Target, a GAK system XXXCH domain-containing protein from Oceanidesulfovibrio: MNFKQIKVLMDECFSGIEEKAKAGEMPALDDVNEFIRLVKRMSMFTRDEWADDFEDFNYMANQLHHAVNKGELGNAIQIVESLNEAQTYCHQSHRY

Starting binder, a nanobody: EVQLVESGGGLVQAGGSLRLSCVASGIDVRLYKLAWYRQPPGNERDWVATIFLRRIEYADSVKGRFTVSRDNAKNTLYLQMNSLEPEDTATYYCWDNFRKIWGQGTLVTVSS

This is the structural model for those sequences.
Amino acid sequence: MNFKQIKVLMDECFSGIEEKAKAGEMPALDDVNEFIRLVKRMSMFTRDEWADDFEDFNYMANQLHHAVNKGELGNAIQIVESLNEAQTYCHQSHRY
Amino acid sequence: EVQLVESGGGLVQAGGSLRLSCVASGIDVRLYKLAWYRQPPGNERDWVATIFLRRIEYADSVKGRFTVSRDNAKNTLYLQMNSLEPEDTATYYCWDNFRKIWGQGTLVTVSS
Repeated sequence: MNFKQIKVLMDECFSGIEEKAKAGEMPALDDVNEFIRLVKRMSMFTRDEWADDFEDFNYMANQLHHAVNKGELGNAIQIVESLNEAQTYCHQSHRY
Repeated sequence: EVQLVESGGGLVQAGGSLRLSCVASGIDVRLYKLAWYRQPPGNERDWVATIFLRRIEYADSVKGRFTVSRDNAKNTLYLQMNSLEPEDTATYYCWDNFRKIWGQGTLVTVSS
């Protein structure tokens, strides 16, 4: 599986998480687990210059998992919004 | 409940330096977009700087003199202000862009 294929799967997975969050609903834990797995796989293709950005992104994904696992709905929604903005910064810098 | 508490303000002579702190509770400063604003006496609040992840942006008026940093372990945002001028006199506020929450502010007075 290459970078483009992982990116498509990650975007589809995140879209499901975002849909729940925008509706004021808890994201499914299975979706968050899959998202974290895909983020880790995507980070294996990044160059050293982007390592810090992916480390921050991975940190945010793990904090989302923590919030969902503890039932912290408000915090989960806000972390999804932060991930959405982080993706925008990464997109602009990375130009994928 | 989310709170932002600024400290470190005071009276300083022109050319001097001062370090402000914004201690956050109820949020993780690493996860959210935070900013410094300032309100000069009798004026509106002006944007000073914004931090999100590793990206920091500054207003043109403070570039090269002010530095934002973050201590994730202390959940604290800092504003290092160097080469202060009387025009920097203001109440300085920490801002959570996401929750639209202001701190109570800390007064900085720069004398001639």

The site lay on target helices and comprised an acidic patch from Asp52 to Asp56, a largely nonpolar area (Tyr59, Met60, Ile79, Ala86), and neighbours including Gln78, Ser82, Glu85 and Tyr89. Numbering is sequential along each chain, with no antibody scheme. All structures and outcomes here were computed, not measured. Each step mutated the best binder so far, called the reference, which changed only where stated.

In step 1, swapping in p.Phe52Leu left the nanobody a weaker predicted binder. Its CDR2 residue Phe52 had rested against target Ser82, Glu85, Ala86 and Tyr89, and the mutant could not be placed reliably. Leucine is also hydrophobic, but probably could not cover this surface as a flat ring did.

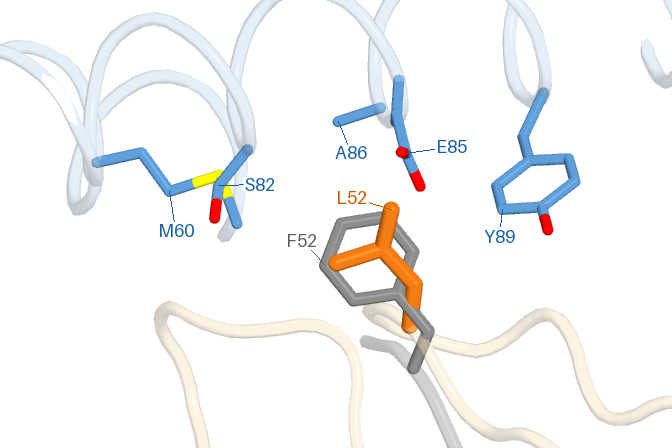
p.Phe52Leu, with the old side chain gray, the new one orange, and target Ser82, Glu85, Ala86 and Tyr89 blue. Here and below, any dashes link polar atoms that lie close in one sampled model; some don't hold up in repeat predictions, and the text doesn't count them.

Step 2, p.Lys33Tyr + p.Phe52Glu + p.Arg99Ala, was a large predicted setback. Binder Lys33 had formed a salt bridge with target Glu85, and binder Arg99 a hydrogen bond with target Gln78. No dependable complex emerged; removing a positive charge and adding a negative one near Glu85 may have compounded the loss of the Phe52 ring.

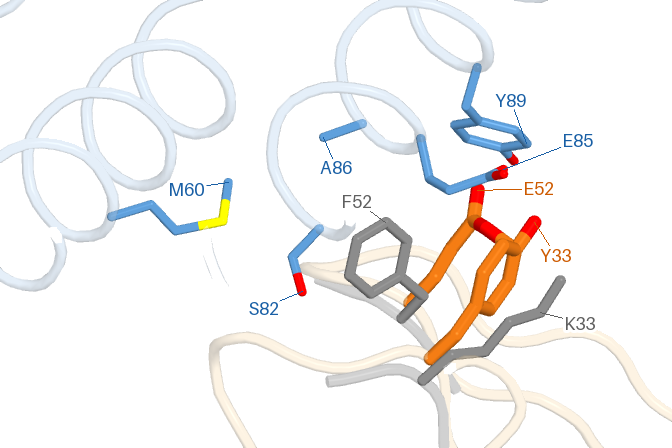
p.Lys33Tyr + p.Phe52Glu beside target Glu85, Ala86 and Tyr89.

Step 3 introduced p.Leu31Gln, and the modelled hold on the target became looser. In CDR1, Leu31 had nestled among target Tyr59, Met60, Gln63 and Ile79. The mutant's placement was uncertain, but a polar amide would plausibly suit that greasy hollow poorly.

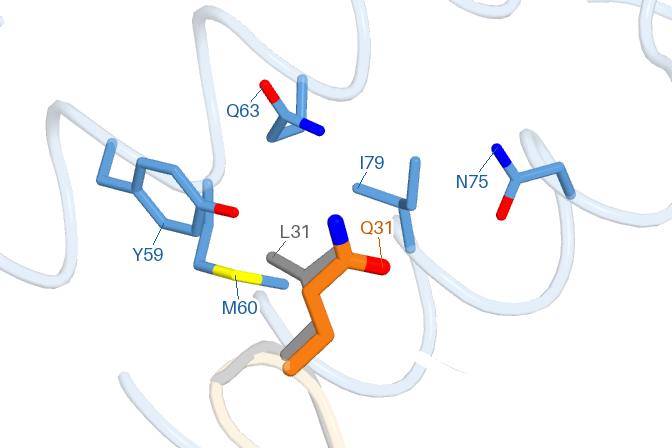
p.Leu31Gln among target Tyr59, Met60, Gln63 and Ile79.

Following p.Tyr32Phe + p.Arg99Asn in step 4, predicted affinity decreased against the reference. Binder Tyr32 had hydrogen-bonded to target Asn75, and both original side chains had leaned on target Gln78. Dropping the hydroxyl and shortening the arginine may have weakened these contacts, though the new geometry was unresolved.

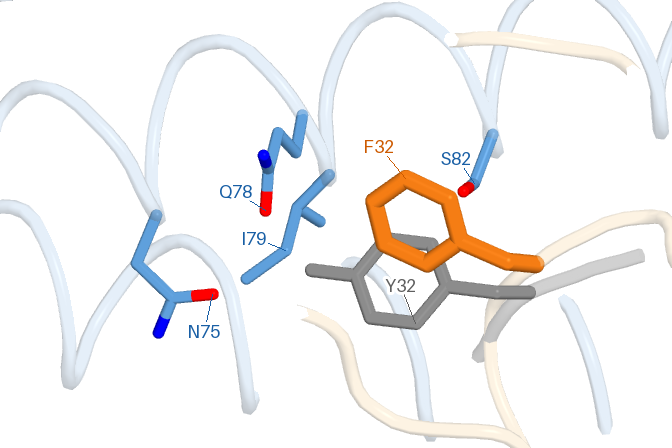
p.Tyr32Phe near target Asn75, Gln78 and Ile79.

In step 5, p.Asp28Asn + p.Phe52Ile made a much weaker predicted binder. Binder Asp28 had hydrogen-bonded to target Tyr59, and a neutral amide may have accepted that bond less well. Branched isoleucine probably also replaced the ring poorly, but no trustworthy structure was available to check either idea.

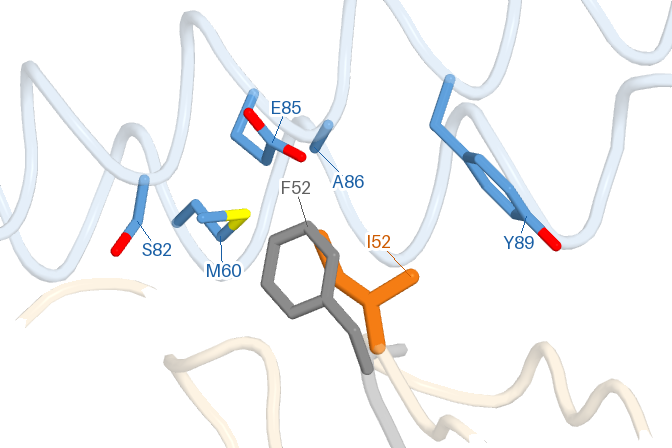
p.Phe52Ile facing target Ser82, Ala86 and Tyr89.

Step 6, p.Phe52Gly, amounted to a large computed setback. With no side chain left to cover the target helix around Ala86, the binder found no convincing position. Glycine fared worse than leucine, suggesting that nonpolar bulk supplied part of what the ring offered.

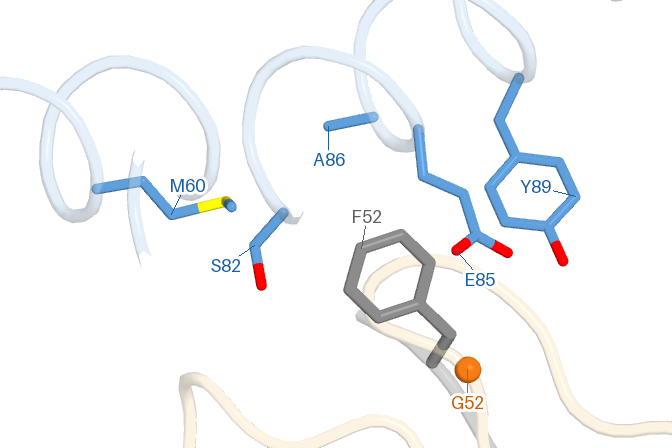
p.Phe52Gly laid onto the reference pose, with target Ser82, Ala86 and Tyr89.

The change in step 7 was p.Arg99Asn, and the predicted hold loosened. CDR3 residue Arg99 had both bonded to and lain against target Gln78, which asparagine may have struggled to reach; the model left its position unclear. This mutation could thus have accounted for step 4 by itself.

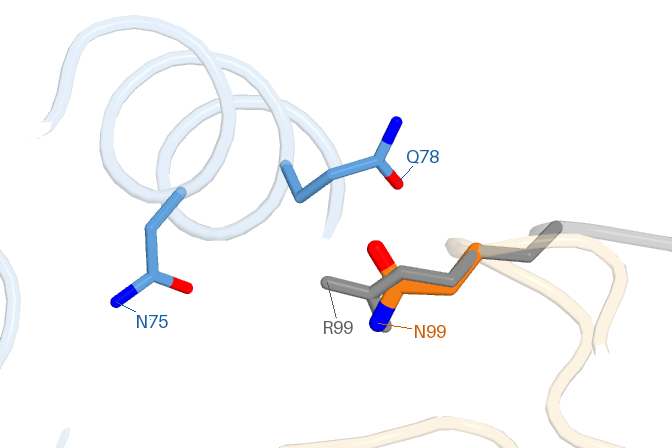
p.Arg99Asn near target Asn75 and Gln78.

After p.Tyr32Phe + p.Phe98Ala + p.Arg99Asn in step 8, predicted affinity increased, and this design became the reference. Binder Phe32 gave up the bond to target Asn75 but lay against Ile79 as well as Gln78. Binder Phe98 had contacted target Glu81, whereas Ala98 and Asn99 only grazed target Gln78. Binder Arg54 also lost its salt bridge to target Asp52. Only p.Phe98Ala distinguished this design from step 4, so it made the difference in this background, perhaps because removing a bulky ring let the loops settle.

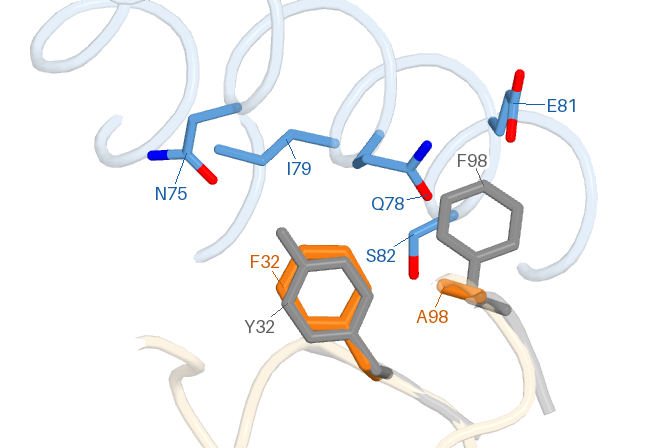
p.Tyr32Phe + p.Phe98Ala beside target Gln78, Ile79 and Glu81.

Swapping in p.Asp28Lys + p.Ala98Gln at step 9 gave a far weaker predicted binder. Lysine replaced the binder's hydrogen-bond acceptor for target Tyr59 with a long cation, while glutamine returned bulk near target Gln78. Either could explain why the complex was poorly defined.

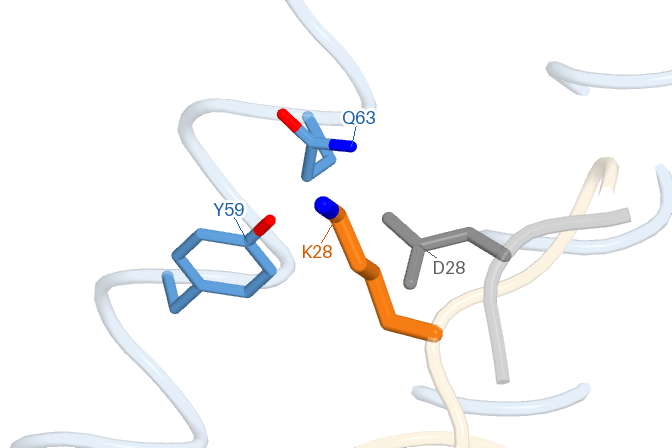
p.Asp28Lys near target Tyr59 and Gln63.

Step 10, p.Leu53Pro + p.Arg54Phe, was a severe predicted setback. In CDR2, Leu53 had touched target Asp56, Met60 and Ala86, and Arg54 had paired with target Glu55 and Asp56. No reliable arrangement was found. Proline may have distorted the loop, and phenylalanine offered the acidic patch no countercharge.

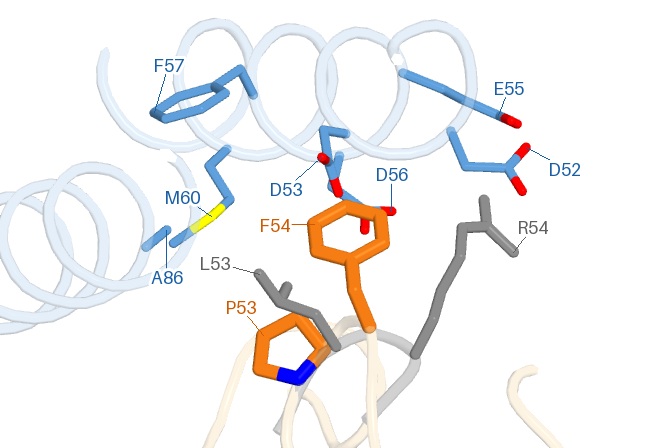
p.Leu53Pro + p.Arg54Phe laid onto the reference pose, with target Glu55, Asp56 and Met60.

Step 11 brought p.Leu31Ala + p.Leu53Gly, and the computed hold was far looser. Both binder leucines had met the nonpolar area around target Met60. Trimming them presumably left it uncovered, although the mutant's docking was too uncertain to show this.

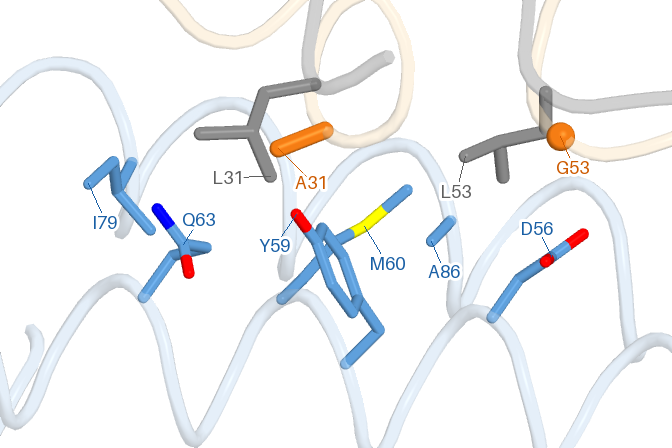
p.Leu31Ala + p.Leu53Gly around target Met60, Ile79 and Ala86.

With p.Leu53Ile + p.Arg55Tyr in step 12, predicted affinity rose, and both mutations joined the reference. Binder Ile53 kept target Asp56 and Ala86 but lost Met60. Binder Tyr55 replaced a salt bridge to target Asp53 with a hydrogen bond and still lay against target Tyr89, to which binder Lys33 regained a hydrogen bond seen at the start. Tyrosine may suit a spot with both an aromatic and an acidic neighbour, but neither mutation was tried alone.

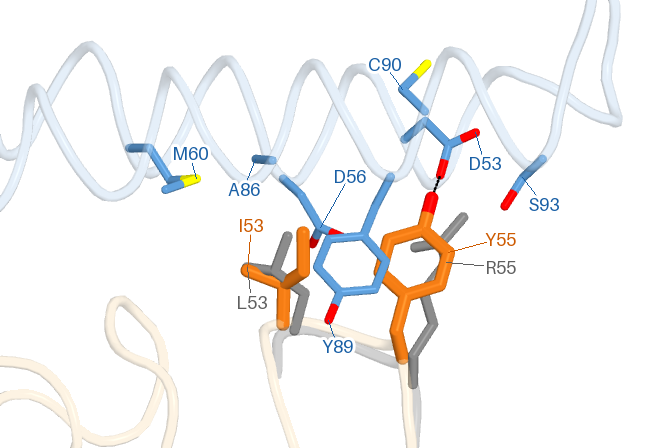
p.Leu53Ile + p.Arg55Tyr with target Asp53, Asp56, Ala86 and Tyr89.

In step 13, p.Arg30Met + p.Phe52Tyr left a much weaker predicted binder. Binder Arg30 had rested on target Tyr59, and methionine removed its charge. The added hydroxyl at binder position 52 may have lacked room against the target helix, though no credible placement emerged to show it.

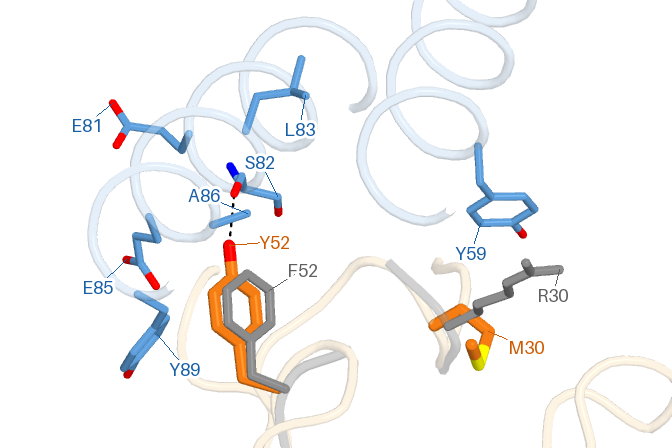
p.Arg30Met + p.Phe52Tyr near target Tyr59, Ser82 and Ala86.

Step 14, p.Phe32Ser + p.Phe52Asp, proved a large setback in the predictions. Binder Phe32 had by then covered target Gl­n78, Ile79 and Ser82. Both rings gave way to small polar groups, probably sacrificing packing and setting an acid near target Glu85; the binding mode remained undetermined.

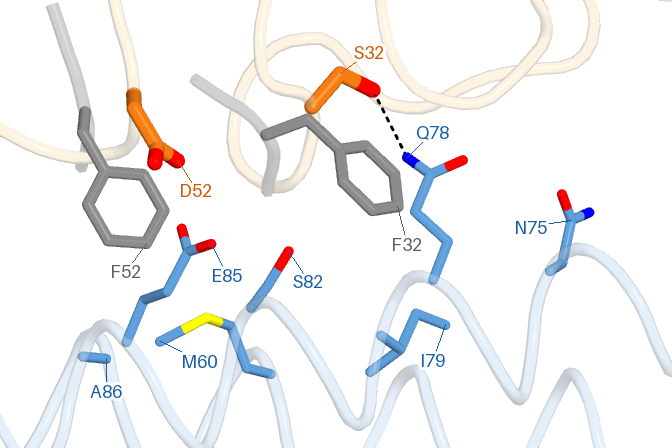
p.Phe32Ser + p.Phe52Asp along target Gln78, Ile79, Ser82 and Glu85.

Step 15 changed only p.Leu34Phe, and the modelled hold became tighter, giving a new reference. Neither side chain at this CDR1 position made lasting contact with the target, so contacts did not explain the gain. The larger residue may have supported the loop from within.

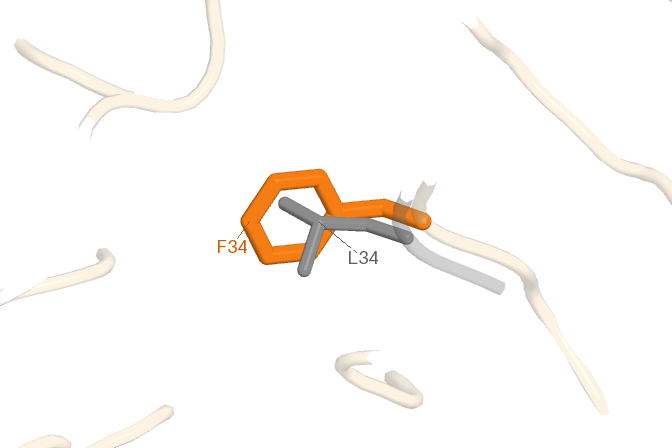
p.Leu34Phe, with no target residue close enough to draw.

Following p.Val29Ile + p.Ile53Ala + p.Tyr55Lys in step 16, predicted affinity decreased. Binder position 29 still had no stable contact, Ala53 no longer reached target Ala86, and Lys55 lacked the bond to target Asp53. Elsewhere, binder Phe32, Lys33 and Arg54 lost interactions with target Ser82, Tyr89 and Asp53, respectively. A salt bridge from binder Arg30 to target Asp56 and contact between binder Phe52 and target Met60 appeared, but evidently did not compensate.

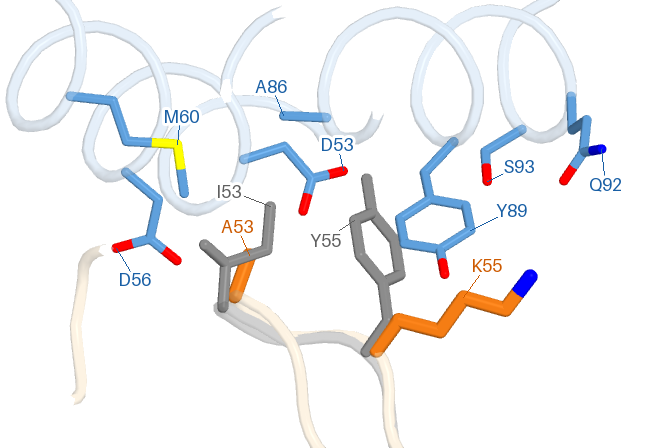
p.Ile53Ala + p.Tyr55Lys beside target Asp53, Asp56, Ala86 and Tyr89.

Swapping in p.Arg30Phe + p.Arg54Lys at step 17 produced a weaker predicted binder. Binder Phe30 touched target Asp56 as well as Tyr59, while binder Lys54 bridged to target Asp56 as well as Asp53 but lost arginine's packing against Asp52. These mostly added contacts did not readily explain the decline.

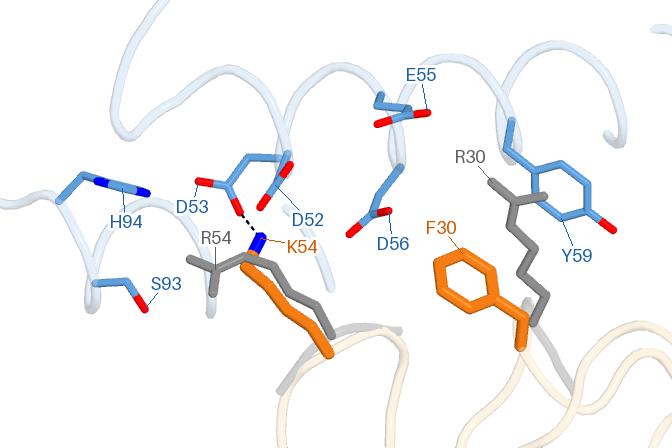
p.Arg30Phe + p.Arg54Lys with target Asp52, Asp53, Asp56 and Tyr59.

Step 18, p.Leu31Ser + p.Phe32Tyr, was a large computed setback. Binder Ser31 kept the backbone hydrogen bond to target Ser82 but lost all of leucine's packing. Binder Tyr32 lost contact with Ser82, while binder Ile53 reached target Met60. The emptied hollow was a likely contributor, consistent with step 3.

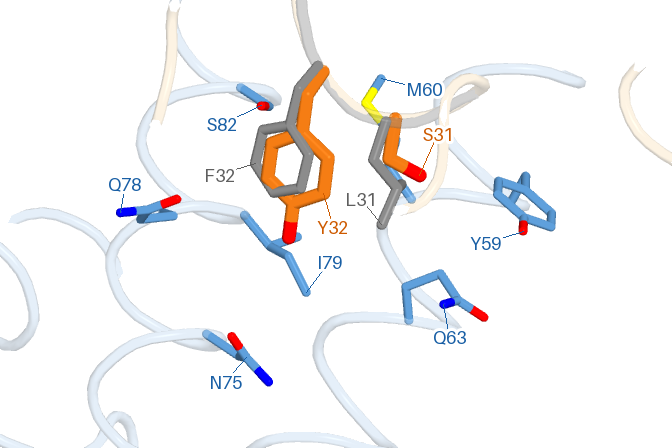
p.Leu31Ser + p.Phe32Tyr among target Tyr59, Met60, Ile79 and Ser82.

The best design came from step 15 and carried p.Tyr32Phe + p.Leu34Phe + p.Leu53Ile + p.Arg55Tyr + p.Phe98Ala + p.Arg99Asn. It was predicted to bind far better than the starting nanobody, with a confidently modelled interface.

Final binder: EVQLVESGGGLVQAGGSLRLSCVASGIDVRLFKFAWYRQPPGNERDWVATIFIRYIEYADSVKGRFTVSRDNAKNTLYLQMNSLEPEDTATYYCWDNANKIWGQGTLVTVSS

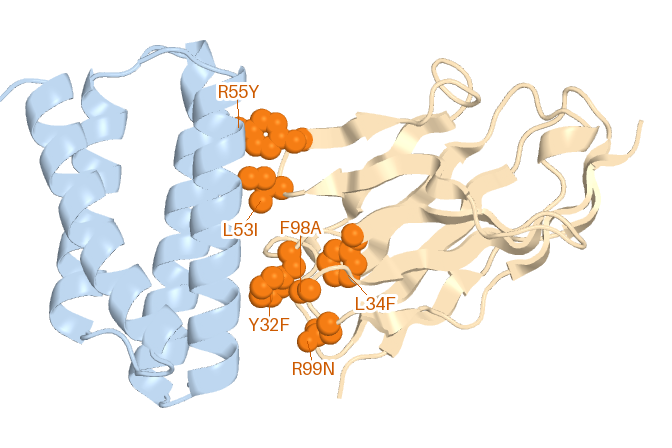
The final complex, with the target pale blue, the binder pale orange, and side chains that differ from the start as orange spheres.

Overall, the predictions favored a hydrophobic centre, with binder Leu31 among target Tyr59, Met60 and Ile79, and binder Phe52 against target Ala86 and Tyr89, flanked by the binder's nonpolar Phe32 and Ile53. Around it they favored matched polar groups: binder Asp28 for target Tyr59, Lys33 for target Glu85, and Arg54 and Tyr55 for target Asp53. They also preferred phenylalanine at binder position 34 and a small residue at 98; Asn99, which ended up hydrogen-bonded to target Gln78, was a loss when introduced alone. They argued against every replacement tried for Leu31 or Phe52, and, on the evidence of combined mutations only, against glycine, alanine or proline at binder position 53 and against replacing Asp28, Arg30, Lys33 or Arg54.